Engineer: What is the target, and where does the binder sit?

Analyst: It is a manganese transport regulator from the TACK group of archaea, possibly just one domain of it. The site spans helices, short strands and adjoining loops. Every structure and binding outcome here is computed rather than measured.

Engineer: The target sequence is: MPNSVYSKQMALYLRRIYQMSVEENKEVTSGDLAVEAGVRTSSAIDVIKRLEEHGFVSRTLWGPIYLTRKGVAEARKLVYRHRIIETYLCRCLSVKDDAACKEAAFLEVQASDEVVYAMCDKLGHPSTCIHGREIPHVHKVKGT

The starting binder is: NEDLTEEEREERKKKIIKNFRKIERLKYRIKVKSWLDGGLSDEEFEEFEKKMKELEQKLEKYLN

Modelled complex:
Amino acid sequence: MPNSVYSKQMALYLRRIYQMSVEENKEVTSGDLAVEAGVRTSSAIDVIKRLEEHGFVSRTLWGPIYLTRKGVAEARKLVYRHRIIETYLCRCLSVKDDAACKEAAFLEVQASDEVVYAMCDKLGHPSTCIHGREIPHVHKVKGT
Amino acid sequence: NEDLTEEEREERKKKIIKNFRKIERLKYRIKVKSWLDGGLSDEEFEEFEKKMKELEQKLEKYLN
């Protein structure tokens, strides 16, 4: 099912914050996200505010952006969907890496769970994606 | 110390903030692992304690 709660842009930011903060153990600023998205910092701040309103991120004034527990769970869901879709497009449909990533960024929001799970089954439940990053098959977090 | 130049005071503040942020990142990393993996392995716990001790010693040095 498509996620009707947030936009494609919010999904991109959630996934990128997860990659930078959780996977790469880096500080994440609104400036970093603006560069990644190719937008002005004011546009990135607007998206970050929406993520805060949904309870996915937190930040101190002028401090780095952190995913909340809810945000980590949601980001892992999006990361799973993205990395399954891009891996399927590359390995099963011979789509080139950059095109597969671009389509996965769109389809991660739009594709139903049924389709993504079918892609995952077809791939044999891969542990890593085309870029060597983990595909997180478990999305639950402890202690809520 | 009141004998520091303006530049020396500003550099000391930057080092304190930088070290504080390193401590925050380490604490956050552990919090995330507790959410996902149920905590630290013995090896991870030993590495965490070593890193925290190093960062706390650096912070104490800058505060003195």

How do they meet?

Analyst: Through the binder's first helix. Its R21 forms a salt bridge with target E27, while R25, R29 and V32 lean on target K26, N25 and V22, respectively. Binder Y28 rests on target Y66 and hydrogen-bonds to the L67 backbone. Binder W35 covers target T68, R69 and V72, and L36 meets target V72 and R76.

Engineer: Does W35Q/L36V improve recognition of the target?

Analyst: No, predicted recognition worsens, and the binder has no reliable placement. Both mutations remove nonpolar surface, which probably leaves target V72 and the arginine stems beside it poorly covered.

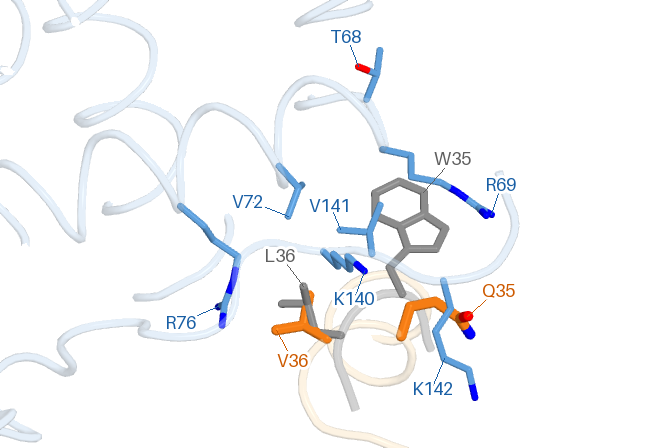
W35Q/L36V, laid onto the earlier pose near target T68, R69, V72 and R76, with old side chains gray, new ones orange and target residues blue. Each close-up shows one of several predicted models, with close polar atoms joined by dashes; the text goes by what most predictions agree on, which may be fewer bonds.

Engineer: Should E24D/Y28M be considered a downgrade from the best design so far?

Analyst: Yes, a large predicted downgrade, with no dependable pose. Binder E24 only grazes target Y66, so I suspect the loss of Y28's ring and hydrogen bond, though neither mutation is isolated.

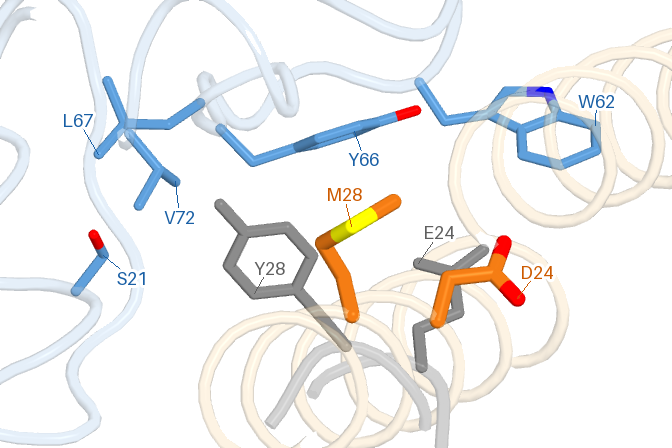
E24D/Y28M near target Y66 and L67.

Engineer: Suppose someone swaps in Y28V/L36F. Is that an upgrade?

Analyst: No, a steep computed downgrade, and the pose is uncertain. Valine lacks tyrosine's reach toward target Y66 and L67, while phenylalanine may fit awkwardly against target V72 and R76.

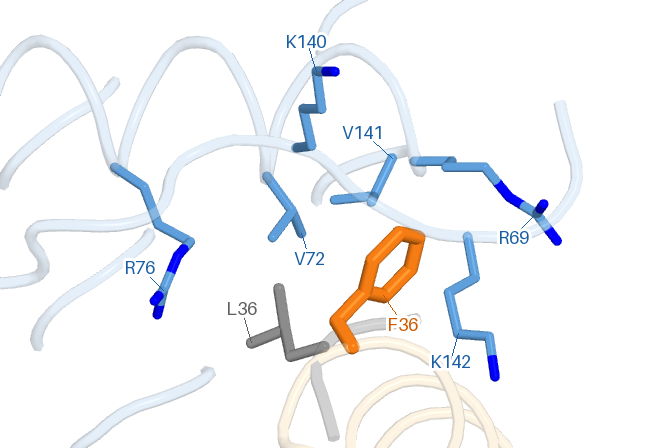
L36F, laid onto the earlier pose near target V72 and R76.

Engineer: Does Y28F/L36Q give better recognition?

Analyst: No, modelled recognition is far worse, without a convincing pose. Phenylalanine keeps the ring but lacks the hydroxyl that presumably bonds to target L67. However, glutamine also puts a polar group by target V72, so the hydroxyl's value remains unsettled.

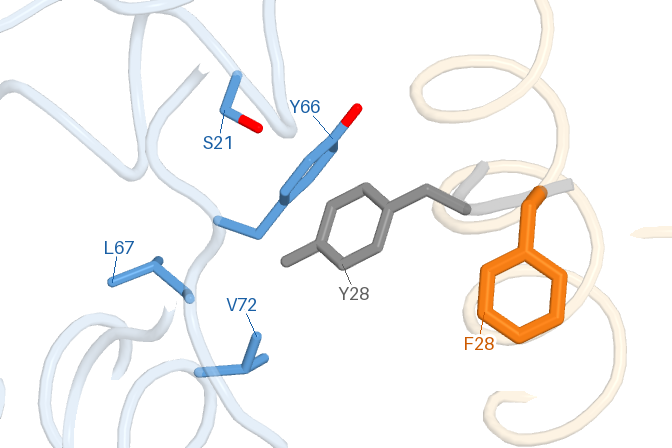
Y28F, laid onto the earlier pose near target Y66 and L67.

Engineer: Is R21N/E24K/R29F a downgrade?

Analyst: Yes, a severe one in the predictions, leaving the binder's placement unresolved. Asparagine cannot keep the salt bridge to target E27, lysine reverses a charge near target Y66, and phenylalanine faces the polar target N25. Any of these might contribute.

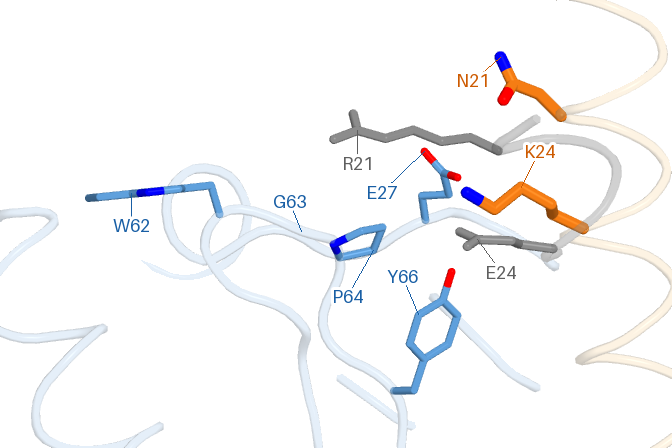
R21N/E24K near target E27, P64 and Y66.

Engineer: Would V32F/L36F be an upgrade?

Analyst: No, binding is expected to fall sharply, and no clear pose emerges. Two rings one helical turn apart may crowd target V22, V72 and R76, which the smaller valine and leucine fit against.

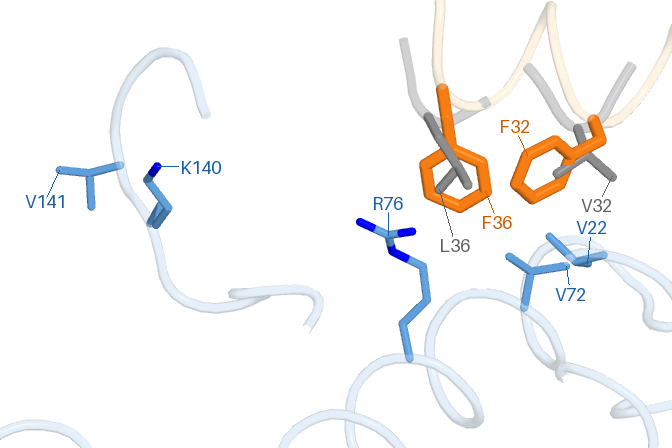
V32F/L36F near target V22, V72 and R76.

Engineer: Does E24D/Y28R improve recognition?

Analyst: No, predicted recognition worsens greatly, again without a trustworthy pose. Arginine can donate hydrogen bonds, but may be a poor substitute for a rigid ring against target Y66. Every Y28 replacement so far fares badly, though always alongside another mutation.

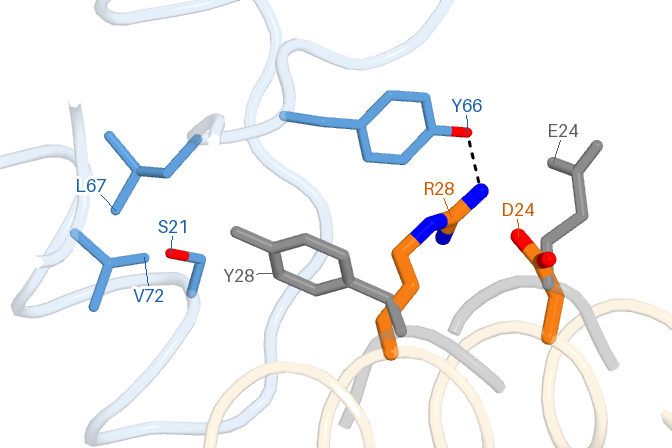
E24D/Y28R near target Y66 and L67.

Engineer: Should R25N/W35A count as a downgrade?

Analyst: Yes, a major computed downgrade, with the placement in doubt. Alanine removes the broad ring covering target T68, R69 and V72, and asparagine shortens the side chain reaching target K26. The lost surface is a plausible cause.

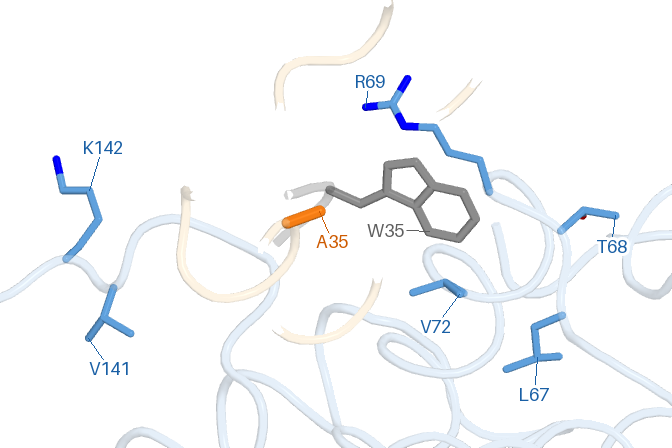
W35A near target T68, R69 and V72.

Engineer: Suppose we swap in E24R/E49M. Is that an upgrade?

Analyst: Yes, a large predicted upgrade. Where glutamate only grazes target Y66, R24 lies against both Y66 and T60; arginine's long stem and flat tip suit an aromatic neighbor. On the second helix, M49 brushes target S58, Y66, L67 and T68, where E49 has no lasting contact.

The pose also shifts. Binder I17 and F20 gain target W62 and binder R21 gains target P64, while W35 leaves target T68 and L36 leaves target V72. Covering W62 may explain much of the gain, but neither mutation earns sole credit. Both carry forward in the best design so far.

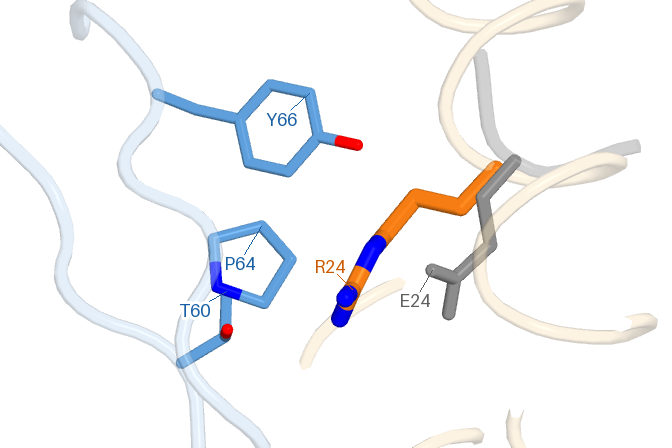
E24R near target T60, P64 and Y66.

Engineer: Does F20L/D42Q/L63M improve recognition over that design?

Analyst: No, modelled recognition drops steeply. Binder F20 rests on target W62, L63 grazes it, and D42 forms salt bridges with target R69 and K142. None of their replacements holds a contact. The binder moves, gaining a few contacts elsewhere, but I17 also leaves target W62. Weakening an aromatic patch and a charge pair together probably costs too much.

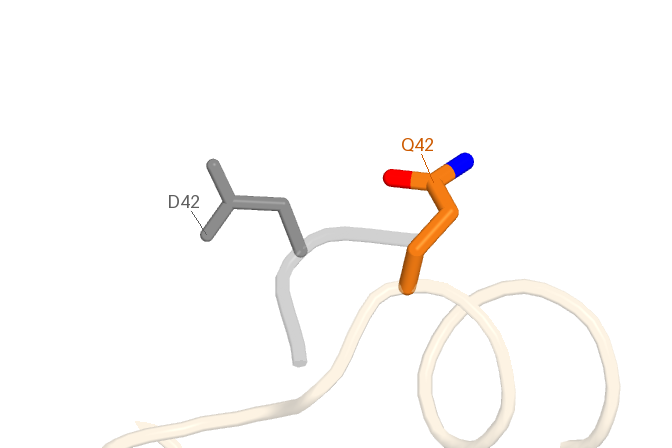
D42Q, with the old binder laid onto the new pose and no target residue close enough to be drawn.

Engineer: Is E46D/E60N a downgrade?

Analyst: Yes, a large one in the predictions. Binder E46 forms a salt bridge with target R69, which aspartate, one carbon shorter, seems unable to reach. Binder E60 lies against target L61 and W62, whereas N60 only skims W62. Binder I17 and L59 lose that tryptophan too.

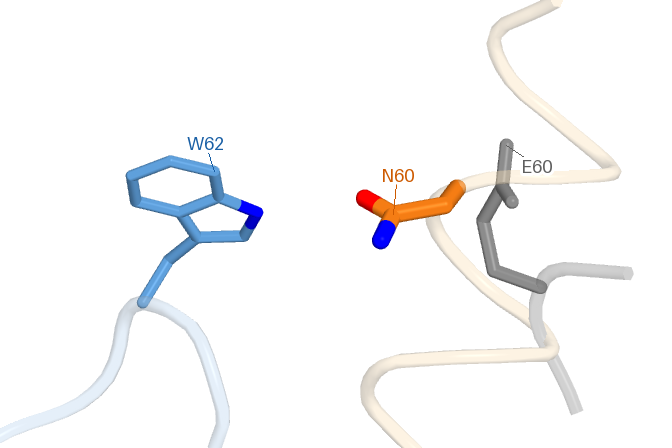
E60N near target W62, with the old binder laid onto the new pose.

Engineer: Would R24Q/K27A/L36Y be an upgrade?

Analyst: No, a heavy computed downgrade, with no settled pose. Glutamine offers less surface than arginine to target T60 and Y66, and tyrosine may crowd target R76. Binder K27 has no persistent target contact, so the contacts say little about its mutation.

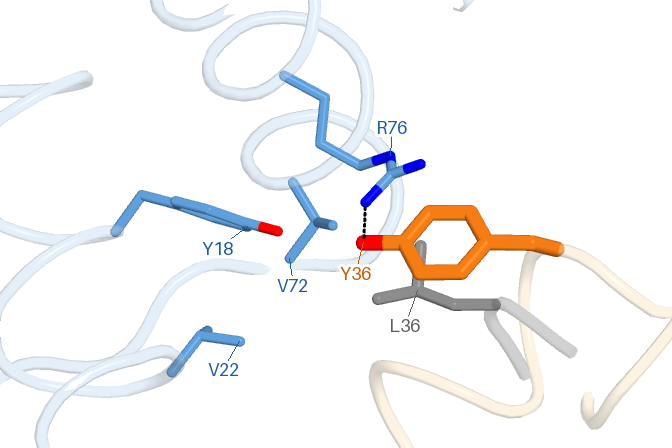
L36Y near target V22, V72 and R76.

Engineer: Does R21N/R29H/E60N give better recognition?

Analyst: Yes, predicted recognition improves. Binder N21 gives up the salt bridge to target E27 but stays against P64. H29 keeps arginine's contact with target N25, and adds both side-by-side contact with target V22 and a hydrogen bond to its backbone. Binder K33 now engages V22 in both ways too, and R25 gains target K26. The compact, polar histidine ring may suit this helix end.

N60 retains target L61 and W62 here, making E46D the likelier culprit in the earlier pair. R21N, too, is tolerable in this setting. All three mutations join the best design so far.

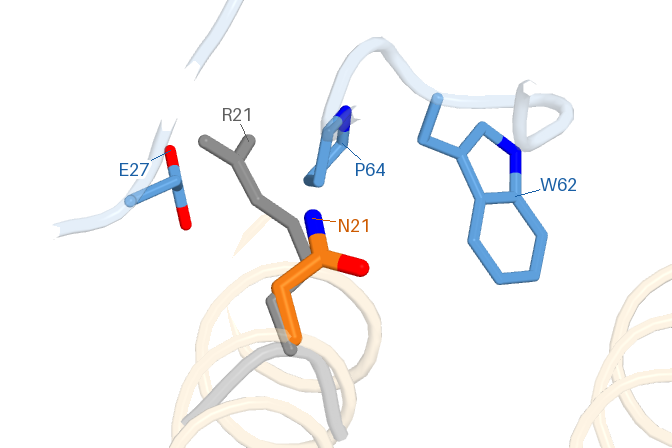
R21N near target E27, W62 and P64.

Engineer: Should N21T/L36V/E46R be considered a downgrade?

Analyst: Yes, a large modelled downgrade. Binder T21 trades target P64 for E27, and V36 still meets target R76. R46 loses target R69, plausibly through charge repulsion. The pose shifts, taking binder I17 and F20 off target W62 and binder R24 off target T60.

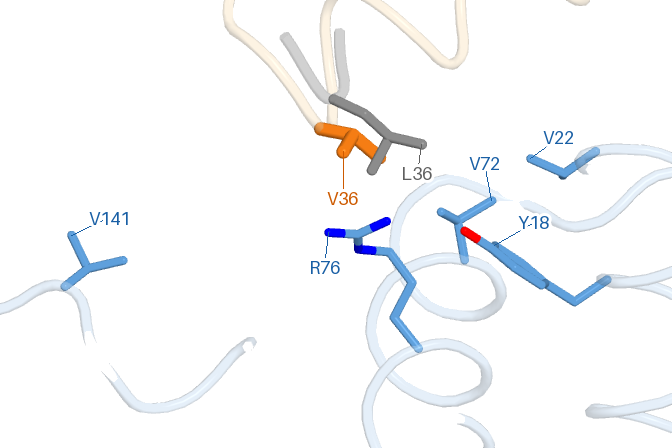
L36V near target V22, V72 and R76.

Engineer: Suppose someone swaps in E46K/E56D/N60Q. Is that an upgrade?

Analyst: No, expected binding is far worse. Binder K46 puts a positive charge beside target R69, replacing a salt bridge. D56 keeps target T60 and L61, including the hydrogen bond to L61's backbone, but no longer reaches W62. Q60 retains its neighbors. Although binder M52 gains target Y66, R24 loses it, and F20 loses target W62. Repulsion and thinner aromatic coverage probably both matter.

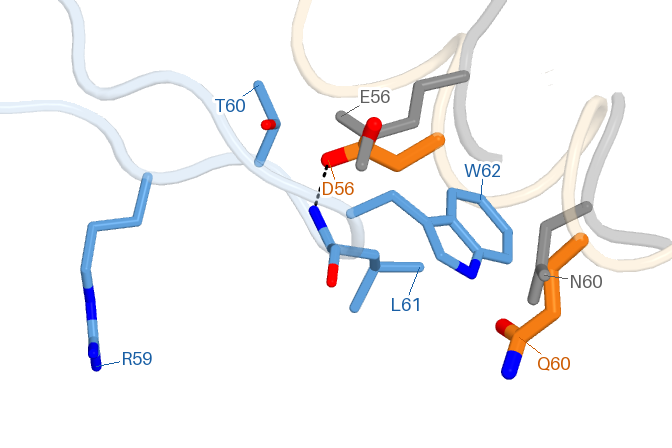
E56D/N60Q near target T60, L61 and W62.

Engineer: Does H29L/L36F/E46D improve recognition?

Analyst: No, predicted recognition is much worse. Binder L29 loses target V22 and N25, K33's hydrogen bond to V22 disappears, and D46 again misses target R69. F36 adds target V22 and V72 to its R76 contact, and there are gains at target W62, but these apparently cannot offset the lost polar interactions.

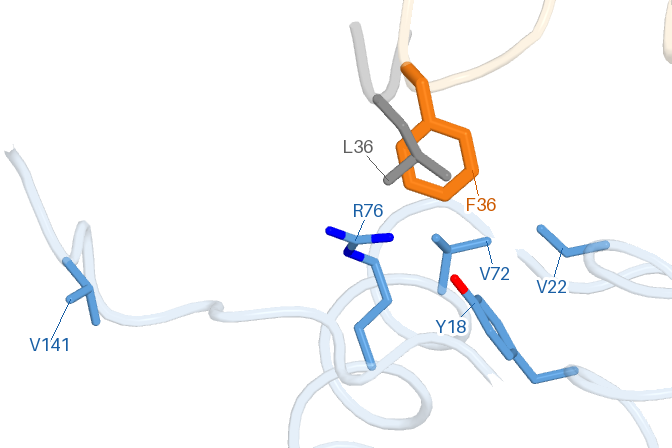
L36F near target V22, V72 and R76.

Engineer: Which design is best overall?

Analyst: The one carrying R21N/E24R/R29H/E49M/E60N. It is predicted to bind far better than the start, with a confidently modelled interface.

Its sequence is: NEDLTEEEREERKKKIIKNFNKIRRLKYHIKVKSWLDGGLSDEEFEEFMKKMKELEQKLNKYLN

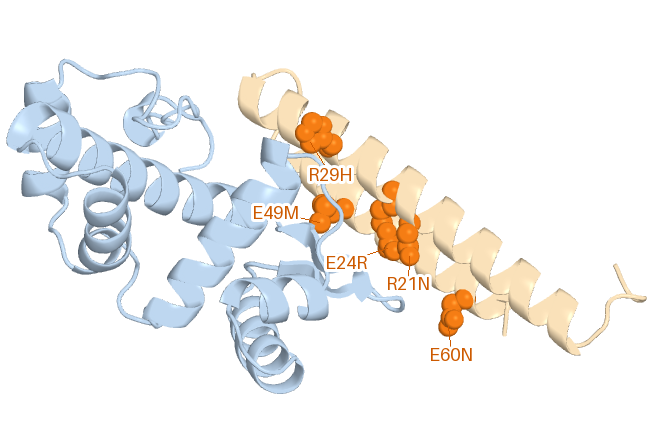
The final complex, with the target pale blue, the binder pale orange and side chains that differ from the start as orange spheres.

Engineer: What does this target want from a binder?

Analyst: The predictions favor two helices sharing the work. Target W62 is best surrounded, with hydrophobic binder I17, F20 and L59 joined by E56 and N60. Target Y66 suits a long arginine at binder position 24 and a tyrosine at 28 that also bonds to the L67 backbone. Around target V22, binder H29 and K33 supply hydrogen bonds, while V32, W35 and L36 cover the stretch from there to target V72 and R76. Target R69 favors acids, binder D42 and especially a full-length glutamate at 46.

The predictions discourage shortening or reversing that charge at 46, replacing Y28 or W35, putting rings at 32 or 36, and uncovering target W62. Because the mutations all come in groups, each single-position preference remains an inference.